Substitutions in a nanobody designed against a bacterial GGDEF domain-containing protein

The target is a bacterial GGDEF domain-containing protein: MASTSFYEQGSKLLTPSAFEFVLDTELKRAVRSQSFLTLVVLEAAREWDGMTVTADDGTVHEVAQIIGREVRDTDLLGHTDRGTVALVLLDADFEHSTRVIDRLISRIENYEFPTALRVAVGAACYPTHAVDAETLKRQAMSRPIAQWRGGPSHDRTSDRN

The starting nanobody, numbered sequentially, is: QVQLQESGGGLVQAGDSLRLSCAASGRTLSSYAMGWFRQAPGKEREFVAGIKGLLDITHYADFVKGRFTISRDNVKNTVYLQMNSLKPEDTAVYYCAAARRGRAGIRESDVDYWGQGTQVTVSS

Structure prediction before any mutation:
């Protein structure tokens, strides 16, 4: 177990080690109850001088707040890596999870971030795509199911990106 | 069973460019941090460049100073290192690396798979 922190800054946003622990635990429960579980990974980055670099923690927290308004209190949300938020949708098969993901994409796409961003989402469902946590994470990261650009609309008023 | 196979090394003159490739076989490594390390004779192996994530987030060692560019092609399951403005001090064996739990700035201790290495020699 990680040292003493399960959550970042008094939120429901799990730390990386806490998220791993909870994912493993919930996956074991899903196996025993023969229920579905979907892992969703959202990654944000900015382009800077020809390089793609990690979005800052402030941007990640804004994304996490948007997600938090759209999911149940029982769904699990973690800041799992730099620029990365992960979400566990409990009792959600892939078709149901896709509808949730589409709503999240719409909310995030329409949010005006202060900096230009690239955003991608991947997802995988137990047992549809994987039967253990390692494979589930690998499948969720195998390719984006959606990508888009966000940020301020300053330059976008003449450019419908 | 995962294997990493490097290619593109060789002997070049200072100021020249080379492109290294690392083809992965066995399984898709899309969730892995992929990257390059190098080892000159008598020196410790050191990180050069890494790439990770759905958005191809990159990290470079300070000595790279914009001369090298890492990229990958997930369809071909291949990682590339474009090396420009080569210097004699870039002479080393270059190793491809994959780390399941690594960041783009890969720690050597986190590497799960190594390639065999390819020699790069830069003459004055």
């Amino acid at each position: 177990m990680a040292s003493t922190s399960f959550y970042e800054q008094g939120s429901k946003l799990l730390t990386p080690s806490a998220f791993e622990f909870v994912l493993d635990t919930e996956l074991k429960r899903a196996v025993r109850s023969q229920s579905f579980l979907t892992l969703v990974v959202l990654e944000a980055a900015r382009e800077w001088d020809g390089m793609t670099v990690t979005a800052d923690d402030g941007t990640v927290h804004e994304v996490a707040q948007i997600i938090g308004r759209e999911v149940r209190d029982t769904d699990l949300l973690g800041h799992t890596d730099r620029g990365t938020v992960a979400l566990v949708l409990l009792d959600a098969d892939f078709e149901h999870s896709t509808r949730v993901i589409d709503r999240l994409i719409s909310r995030i796409e329409n949010y005006e971030f202060p900096t230009a961003l690239r955003v991608a989402v991947g997802a995988a469902c137990y047992p549809t795509h994987a039967v253990d946590a390692e494979t589930l994470k690998r499948q969720a990261m195998s390719r984006p199911i959606a990508q888009w650009r966000g940020g301020p609309s300053h330059d976008r008023t003449s450019d419908r990106n | 069973q995962v294997q990493l196979q490097e290619s593109g090394g060789g002997l070049v003159q200072a100021g020249d460019s080379l492109r290294l490739s690392c083809a992965a076989s066995g399984r898709t490594l899309s969730s892995y941090a992929m990257g390059w390390f190098r080892q000159a004779p008598g020196k410790e192996r050191e990180f050069v460049a890494g790439i990770k994530g759905l958005l191809d987030i990159t990290h470079y060692a300070d000595f790279v100073k914009g001369r090298f560019t890492i990229s990958r092609d997930n369809v071909k399951n291949t990682v590339y290192l474009q090396m420009n403005s080569l210097k004699p001090e870039d002479t080393a064996v270059y190793y491809c690396a994959a780390a399941r739990r690594g960041r783009a700035g890969i720690r050597e201790s986190d590497v799960d798979y190594w390639g065999q290495g390819t020699q790069v020699t830069v003459s004055s």

Every structure and binding outcome described here is computed, and none is measured.

The first variant, R100H+R103E, alters the binder's CDR3, where Arg100 forms a salt bridge with target Glu134 and Arg103 lies against the like-charged target Arg82. Against the starting design, the predicted advantage goes to the variant. His100 makes no stable contact, but Glu103 forms a salt bridge with Arg82. Turning repulsion into attraction plausibly outweighs the lost bridge, although neither substitution is tested alone. This variant becomes the template, the design on which further substitutions are made and judged.

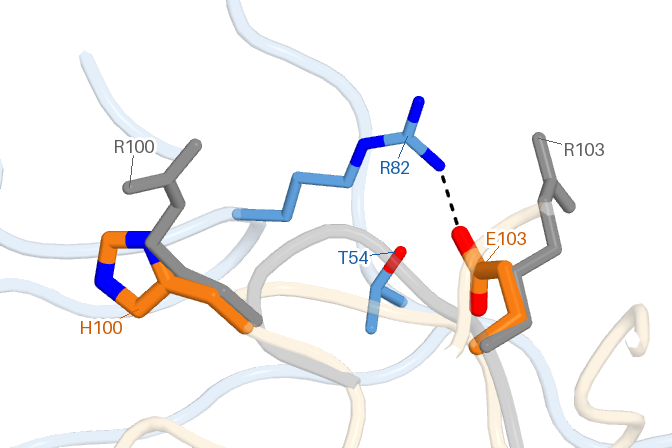
R100H+R103E near target Thr54 and Arg82, with the old binder overlaid on the new pose; old side chains are gray, new ones orange and target residues blue. Here and below, any dashes link polar atoms that lie close in one sampled model; the text follows the consensus of the predictions, so the two can differ.

L55I+R101S replaces Leu55 in CDR2, which hydrogen-bonds through the backbone to target Glu43 and nestles against residues 43–45 and 118–120, and Arg101 in CDR3, which grazes target Pro16, Thr80 and Asp81. The binder is predicted to bind less tightly, so the template stands. Ile55 keeps every contact except Ala45, and Ser101 only brushes Asp81. The β-branched isoleucine may fit less well, but either substitution could be responsible.

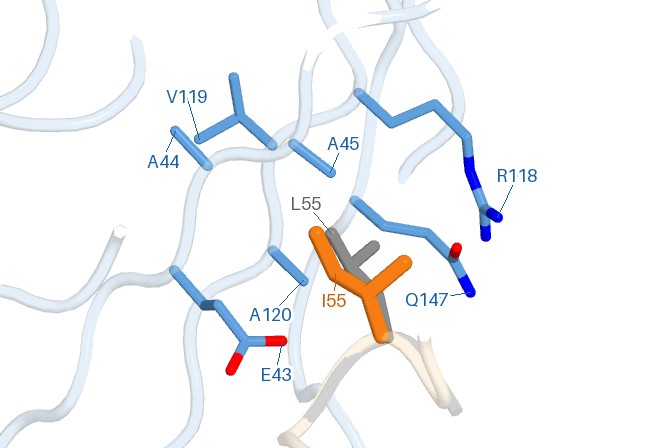
L55I beside target Glu43, Ala44, Ala45, Arg118, Val119 and Ala120.

K52G removes a CDR2 side chain that has no stable target contact in this template. Predicted binding is down, and the variant is set aside. Gly52 makes no contact either, but the pose moves: binder Ile57 exchanges target Thr52 for Glu43, binder Ser31 meets target Arg138, and binder Glu103 approaches the like-charged target Asp81. The cost seems indirect, perhaps arising from a looser loop.

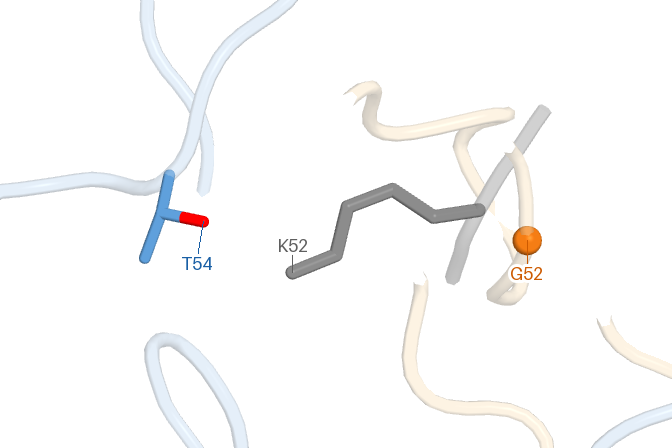
K52G near target Thr54.

L54Q+L55N changes both CDR2 leucines. Like Leu55, Leu54 has a backbone hydrogen bond to target Glu43, and it also rests against Ala120, Val121, Met141, Arg143 and Pro144. The pair is predicted to weaken binding greatly and is discarded. No reliable pose emerges, probably because polar amides are poor replacements for leucine on a largely nonpolar patch.

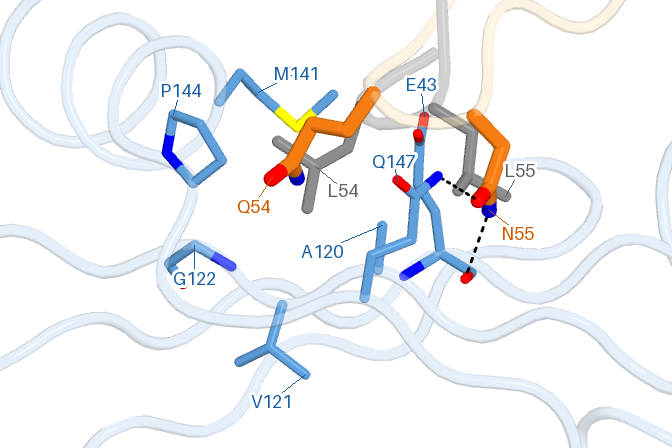
L54Q+L55N among target Glu43, Ala120, Val121, Met141 and Pro144.

T28I+K52S replaces Thr28 in CDR1, which touches and hydrogen-bonds to target Arg138, along with the non-contacting Lys52. The prediction strongly favors the template, which is retained. The variant cannot be placed with confidence. Isoleucine lacks the hydroxyl of threonine, which may matter, but shortening Lys52 has already proved costly on this template.

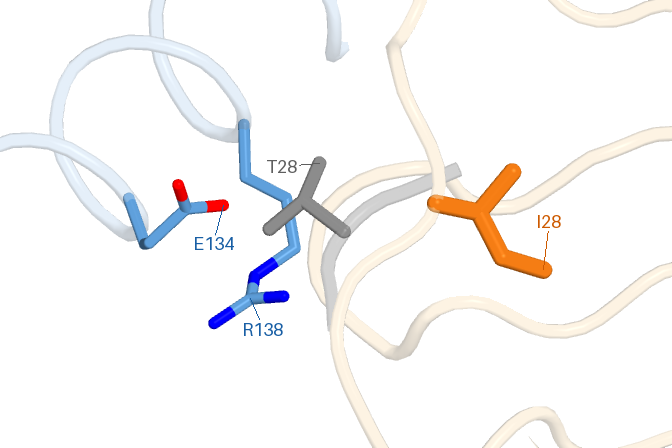
T28I overlaid on the earlier pose, near target Glu134 and Arg138.

T28Y+L54G alters the same binder threonine at target Arg138 and the leucine lying against target Ala120, Val121 and Met141. The binder is expected to bind far less tightly, and neither substitution is kept. Its position on the target becomes uncertain. Glycine removes all of the leucine's side-chain packing, a likely cause, though the bulk of Tyr28 may contribute.

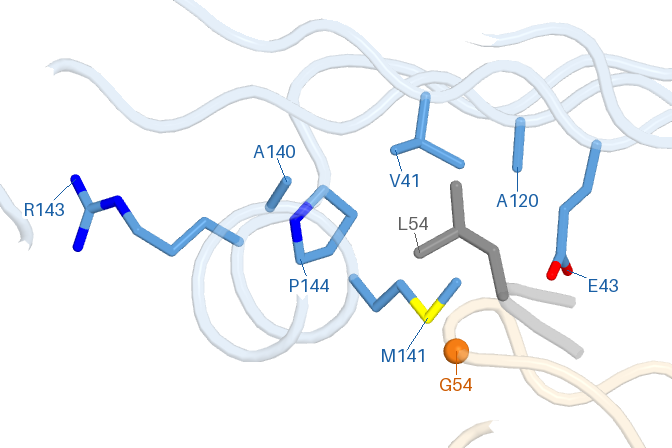
L54G amid target Val41, Glu43, Ala120, Met141 and Pro144.

L55Y places an aromatic ring where the binder's leucine meets target residues 43–45 and 118–120. Computed binding falls sharply, and the template is unchanged. No dependable pose is found. Together with the isoleucine and asparagine variants, this suggests a site that selects for the size and shape of leucine as well as for hydrophobicity.

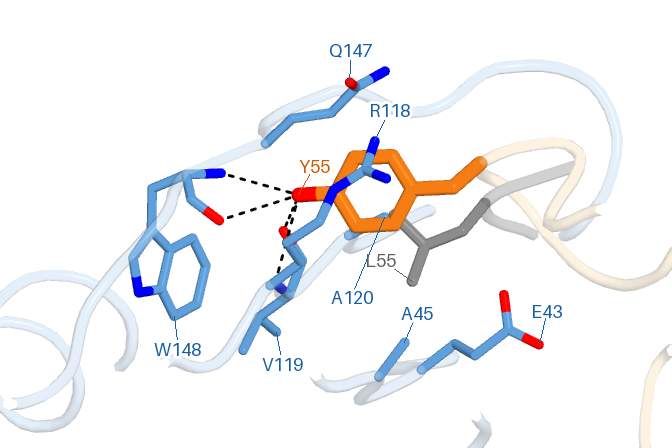
L55Y near target Glu43, Ala45, Arg118, Val119, Ala120 and Trp148.

R27K+S31D changes two CDR1 residues, neither in stable contact with the target in the template. The pair is predicted to strengthen binding and is carried forward. Lys27 just reaches target Glu134, Asp31 sits near the like-charged target Glu20, and binder Leu55 loses target Ala45. These contacts do not explain the gain.

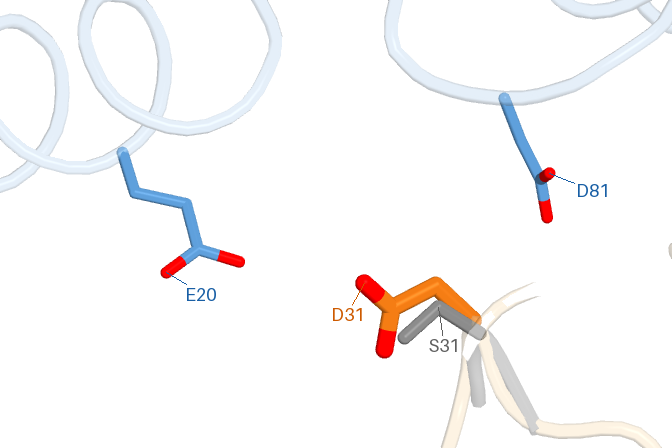
S31D with target Glu20 and Asp81.

K52G+R101G removes two basic side chains from the binder. In the current template, Lys52 touches target Thr54 and forms a salt bridge with Asp81, while Arg101 lies against target Pro16 and Asp81. The predicted advantage lies with the variant, which becomes the template. The glycines make only glancing contacts, but the pose shifts. Binder Asp31 leaves target Glu20 for a salt bridge with Arg138, which binder Tyr32 also meets, and this better charge pairing may explain the gain. Since K52G alone was unfavorable earlier, its effect probably depends on the surrounding sequence, unless R101G simply outweighs it.

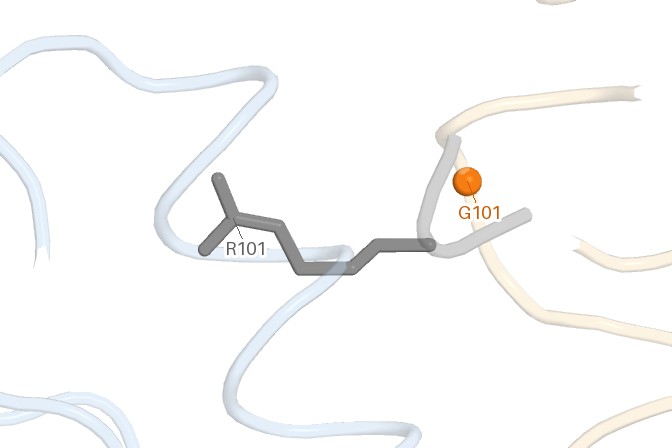
R101G, with the old binder overlaid on the new pose and no target residue close enough to draw.

G52Y puts a large side chain where the binder's glycine skims target Glu43. The binder is predicted to bind much less tightly, so glycine stays. Tyr52 only grazes target Glu43 and Met141, while the pose moves, breaking the salt bridge from binder Asp31 to target Arg138 and a backbone hydrogen bond from binder Leu54 to Met141. The ring seems to displace useful contacts without supplying its own.

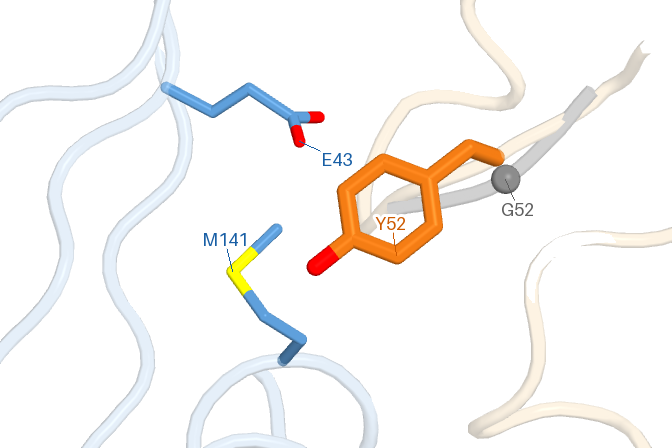
G52Y beside target Glu43 and Met141.

D31W+I106Q replaces the binder aspartate paired with target Arg138 and a CDR3 isoleucine in marginal contact with target Arg82. Predicted binding is down by a wide margin, and the variant is dropped. No trustworthy pose results. Tryptophan cannot form the salt bridge and may crowd the helix bearing Arg138, but the share due to Gln106 is unknown.

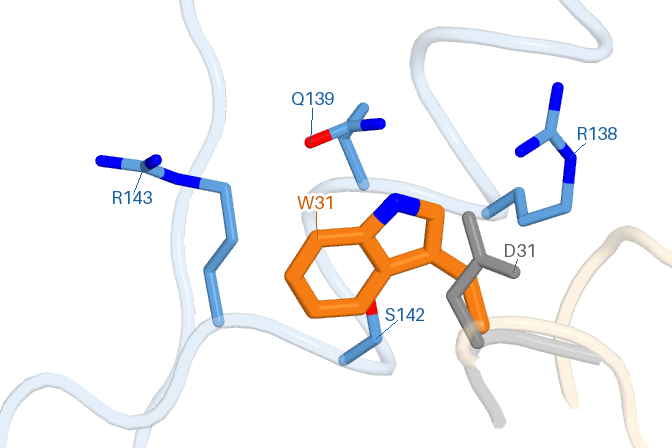
D31W overlaid on the earlier pose, near target Arg138, Gln139, Ser142 and Arg143.

E103T+R107H acts on CDR3, where Glu103 hydrogen-bonds to target Thr80 and Thr84 and lies against Arg82, which binder Arg107 also brushes. The pair is computed to weaken binding and is not adopted. Thr103 hydrogen-bonds to target Asp81 instead, and His107 has no stable partner. Target Arg138 trades binder Asp31 for Asp112, and the backbone bond from binder Leu54 to target Met141 is lost. A short, neutral threonine probably cannot span the site as glutamate does, though His107 may share the cost.

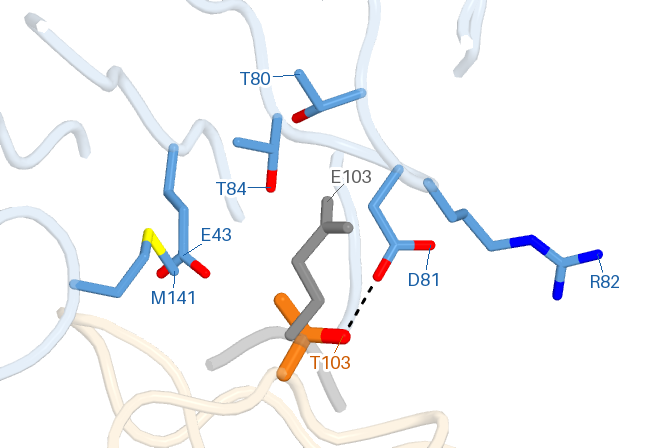
E103T among target Thr80, Asp81, Arg82 and Thr84.

D110E adds one methylene to a CDR3 residue without a stable target contact. The prediction favors the variant, which becomes the template. Glu110 forms a salt bridge with target Arg82 and a backbone hydrogen bond with Arg138, despite lying near the like-charged Glu134. Binder Glu103 regains its bridge to Arg82, and binder Asp112 takes over Arg138 from Asp31 and Tyr32. Because the charge is unchanged, the added reach is the likely reason.

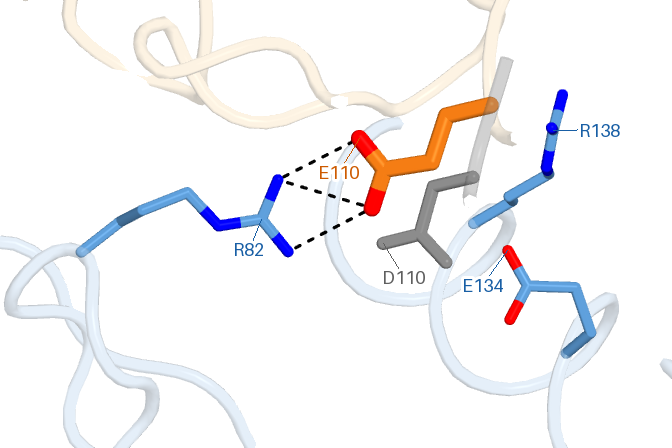
D110E with target Arg82, Glu134 and Arg138.

G53W+I106Q replaces a CDR2 glycine lightly touching target Glu43 and Met141, together with the binder isoleucine at the edge of target Arg82. The binder is expected to bind far less tightly, and the template remains. The complex cannot be modelled with confidence. Tryptophan may find no room beside Leu54, but I106Q now appears in two strongly unfavorable variants and could itself be the cause.

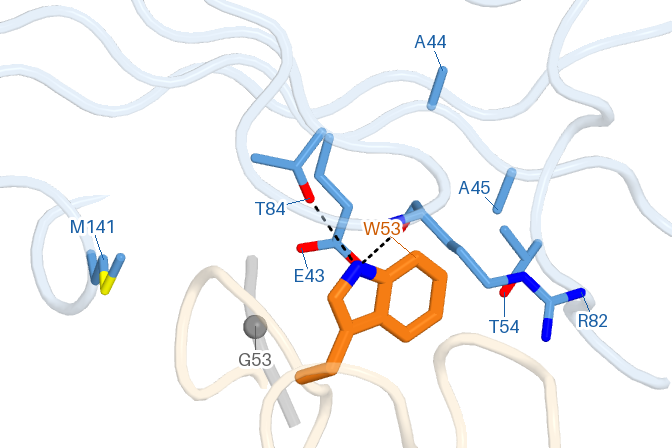
G53W near target Glu43, Thr54, Arg82, Thr84 and Met141.

L54R introduces a positive charge where the binder's leucine sits against target Ala120, Val121, Met141 and Pro144, with its backbone bond to Glu43. Predicted binding drops steeply, and leucine is retained. No credible pose is obtained, even with an acidic target residue nearby. As the glutamine and glycine variants also suggest, this site seems to require a nonpolar side chain that fills it.

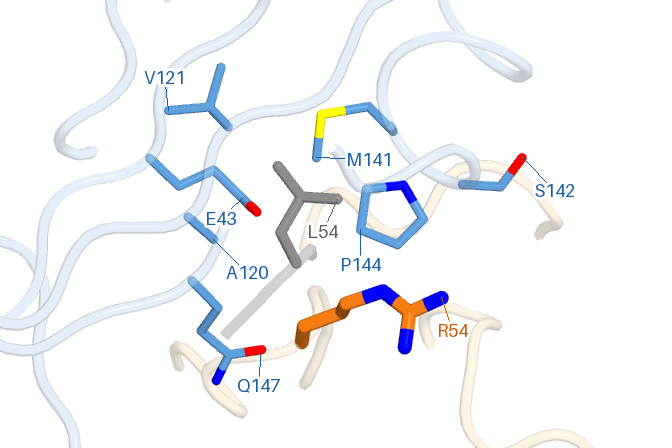
L54R among target Glu43, Ala120, Val121, Met141 and Pro144.

E103Y+D112P removes two acids from CDR3: Glu103, bonded to target Thr80, Thr84 and Arg82, and Asp112, paired with target Arg138. The pair is predicted to weaken binding greatly and is rejected. Tyr103 leans on target Asp81 and Arg82, Pro112 has no stable contact, and the pose shifts, separating binder Glu110 from Arg82. The loss of three salt bridges is the probable reason, and proline may also distort the loop.

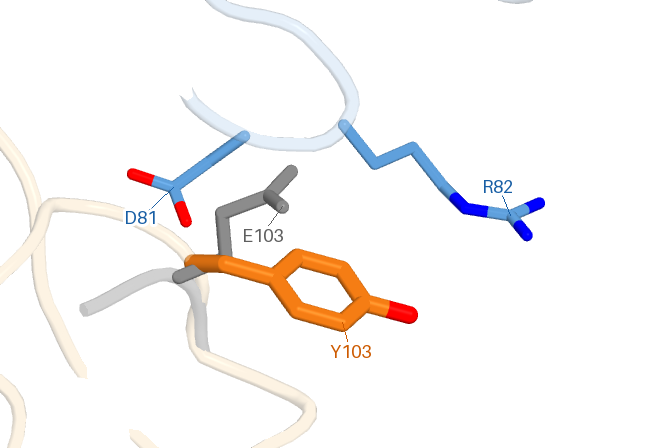
E103Y near target Asp81 and Arg82, with the old binder overlaid on the new pose.

The best design is therefore the template carrying R27K+S31D+K52G+R100H+R101G+R103E+D110E. It has a confidently modelled interface and is predicted to bind far better than the starting nanobody.

Its sequence is: QVQLQESGGGLVQAGDSLRLSCAASGKTLSDYAMGWFRQAPGKEREFVAGIGGLLDITHYADFVKGRFTISRDNVKNTVYLQMNSLKPEDTAVYYCAAAHGGEAGIRESEVDYWGQGTQVTVSS

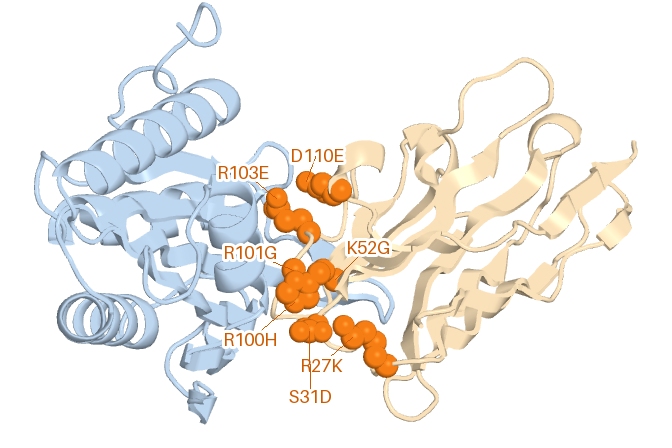
The final complex, with the target pale blue, the binder pale orange and side chains that differ from the start as orange spheres.

Against this target, the predictions favor a hydrophobic anchor in CDR2 and acidic residues in CDR3. Binder positions 54 and 55 are best filled by leucines, which cover target Val119, Ala120, Val121, Met141 and Pro144 and hydrogen-bond through the backbone to Glu43. Binder Ile57, Thr58 and Tyr60 extend this contact toward target Met51, Thr52 and Val53, although they are not varied. Glutamates at binder positions 103 and 110 are long enough to engage target Arg82, while binder Asp112 pairs with target Arg138 and binder Arg107 with target Asp81.

The predictions disfavor polar, charged or missing side chains at position 54, departures from leucine at 55, and a bulky residue at 52 once the loop has settled with glycine there. They also caution against large aromatics at 31 and 53, glutamine at 106, and loss of the acids at 103 and 112, though that evidence comes only from paired substitutions.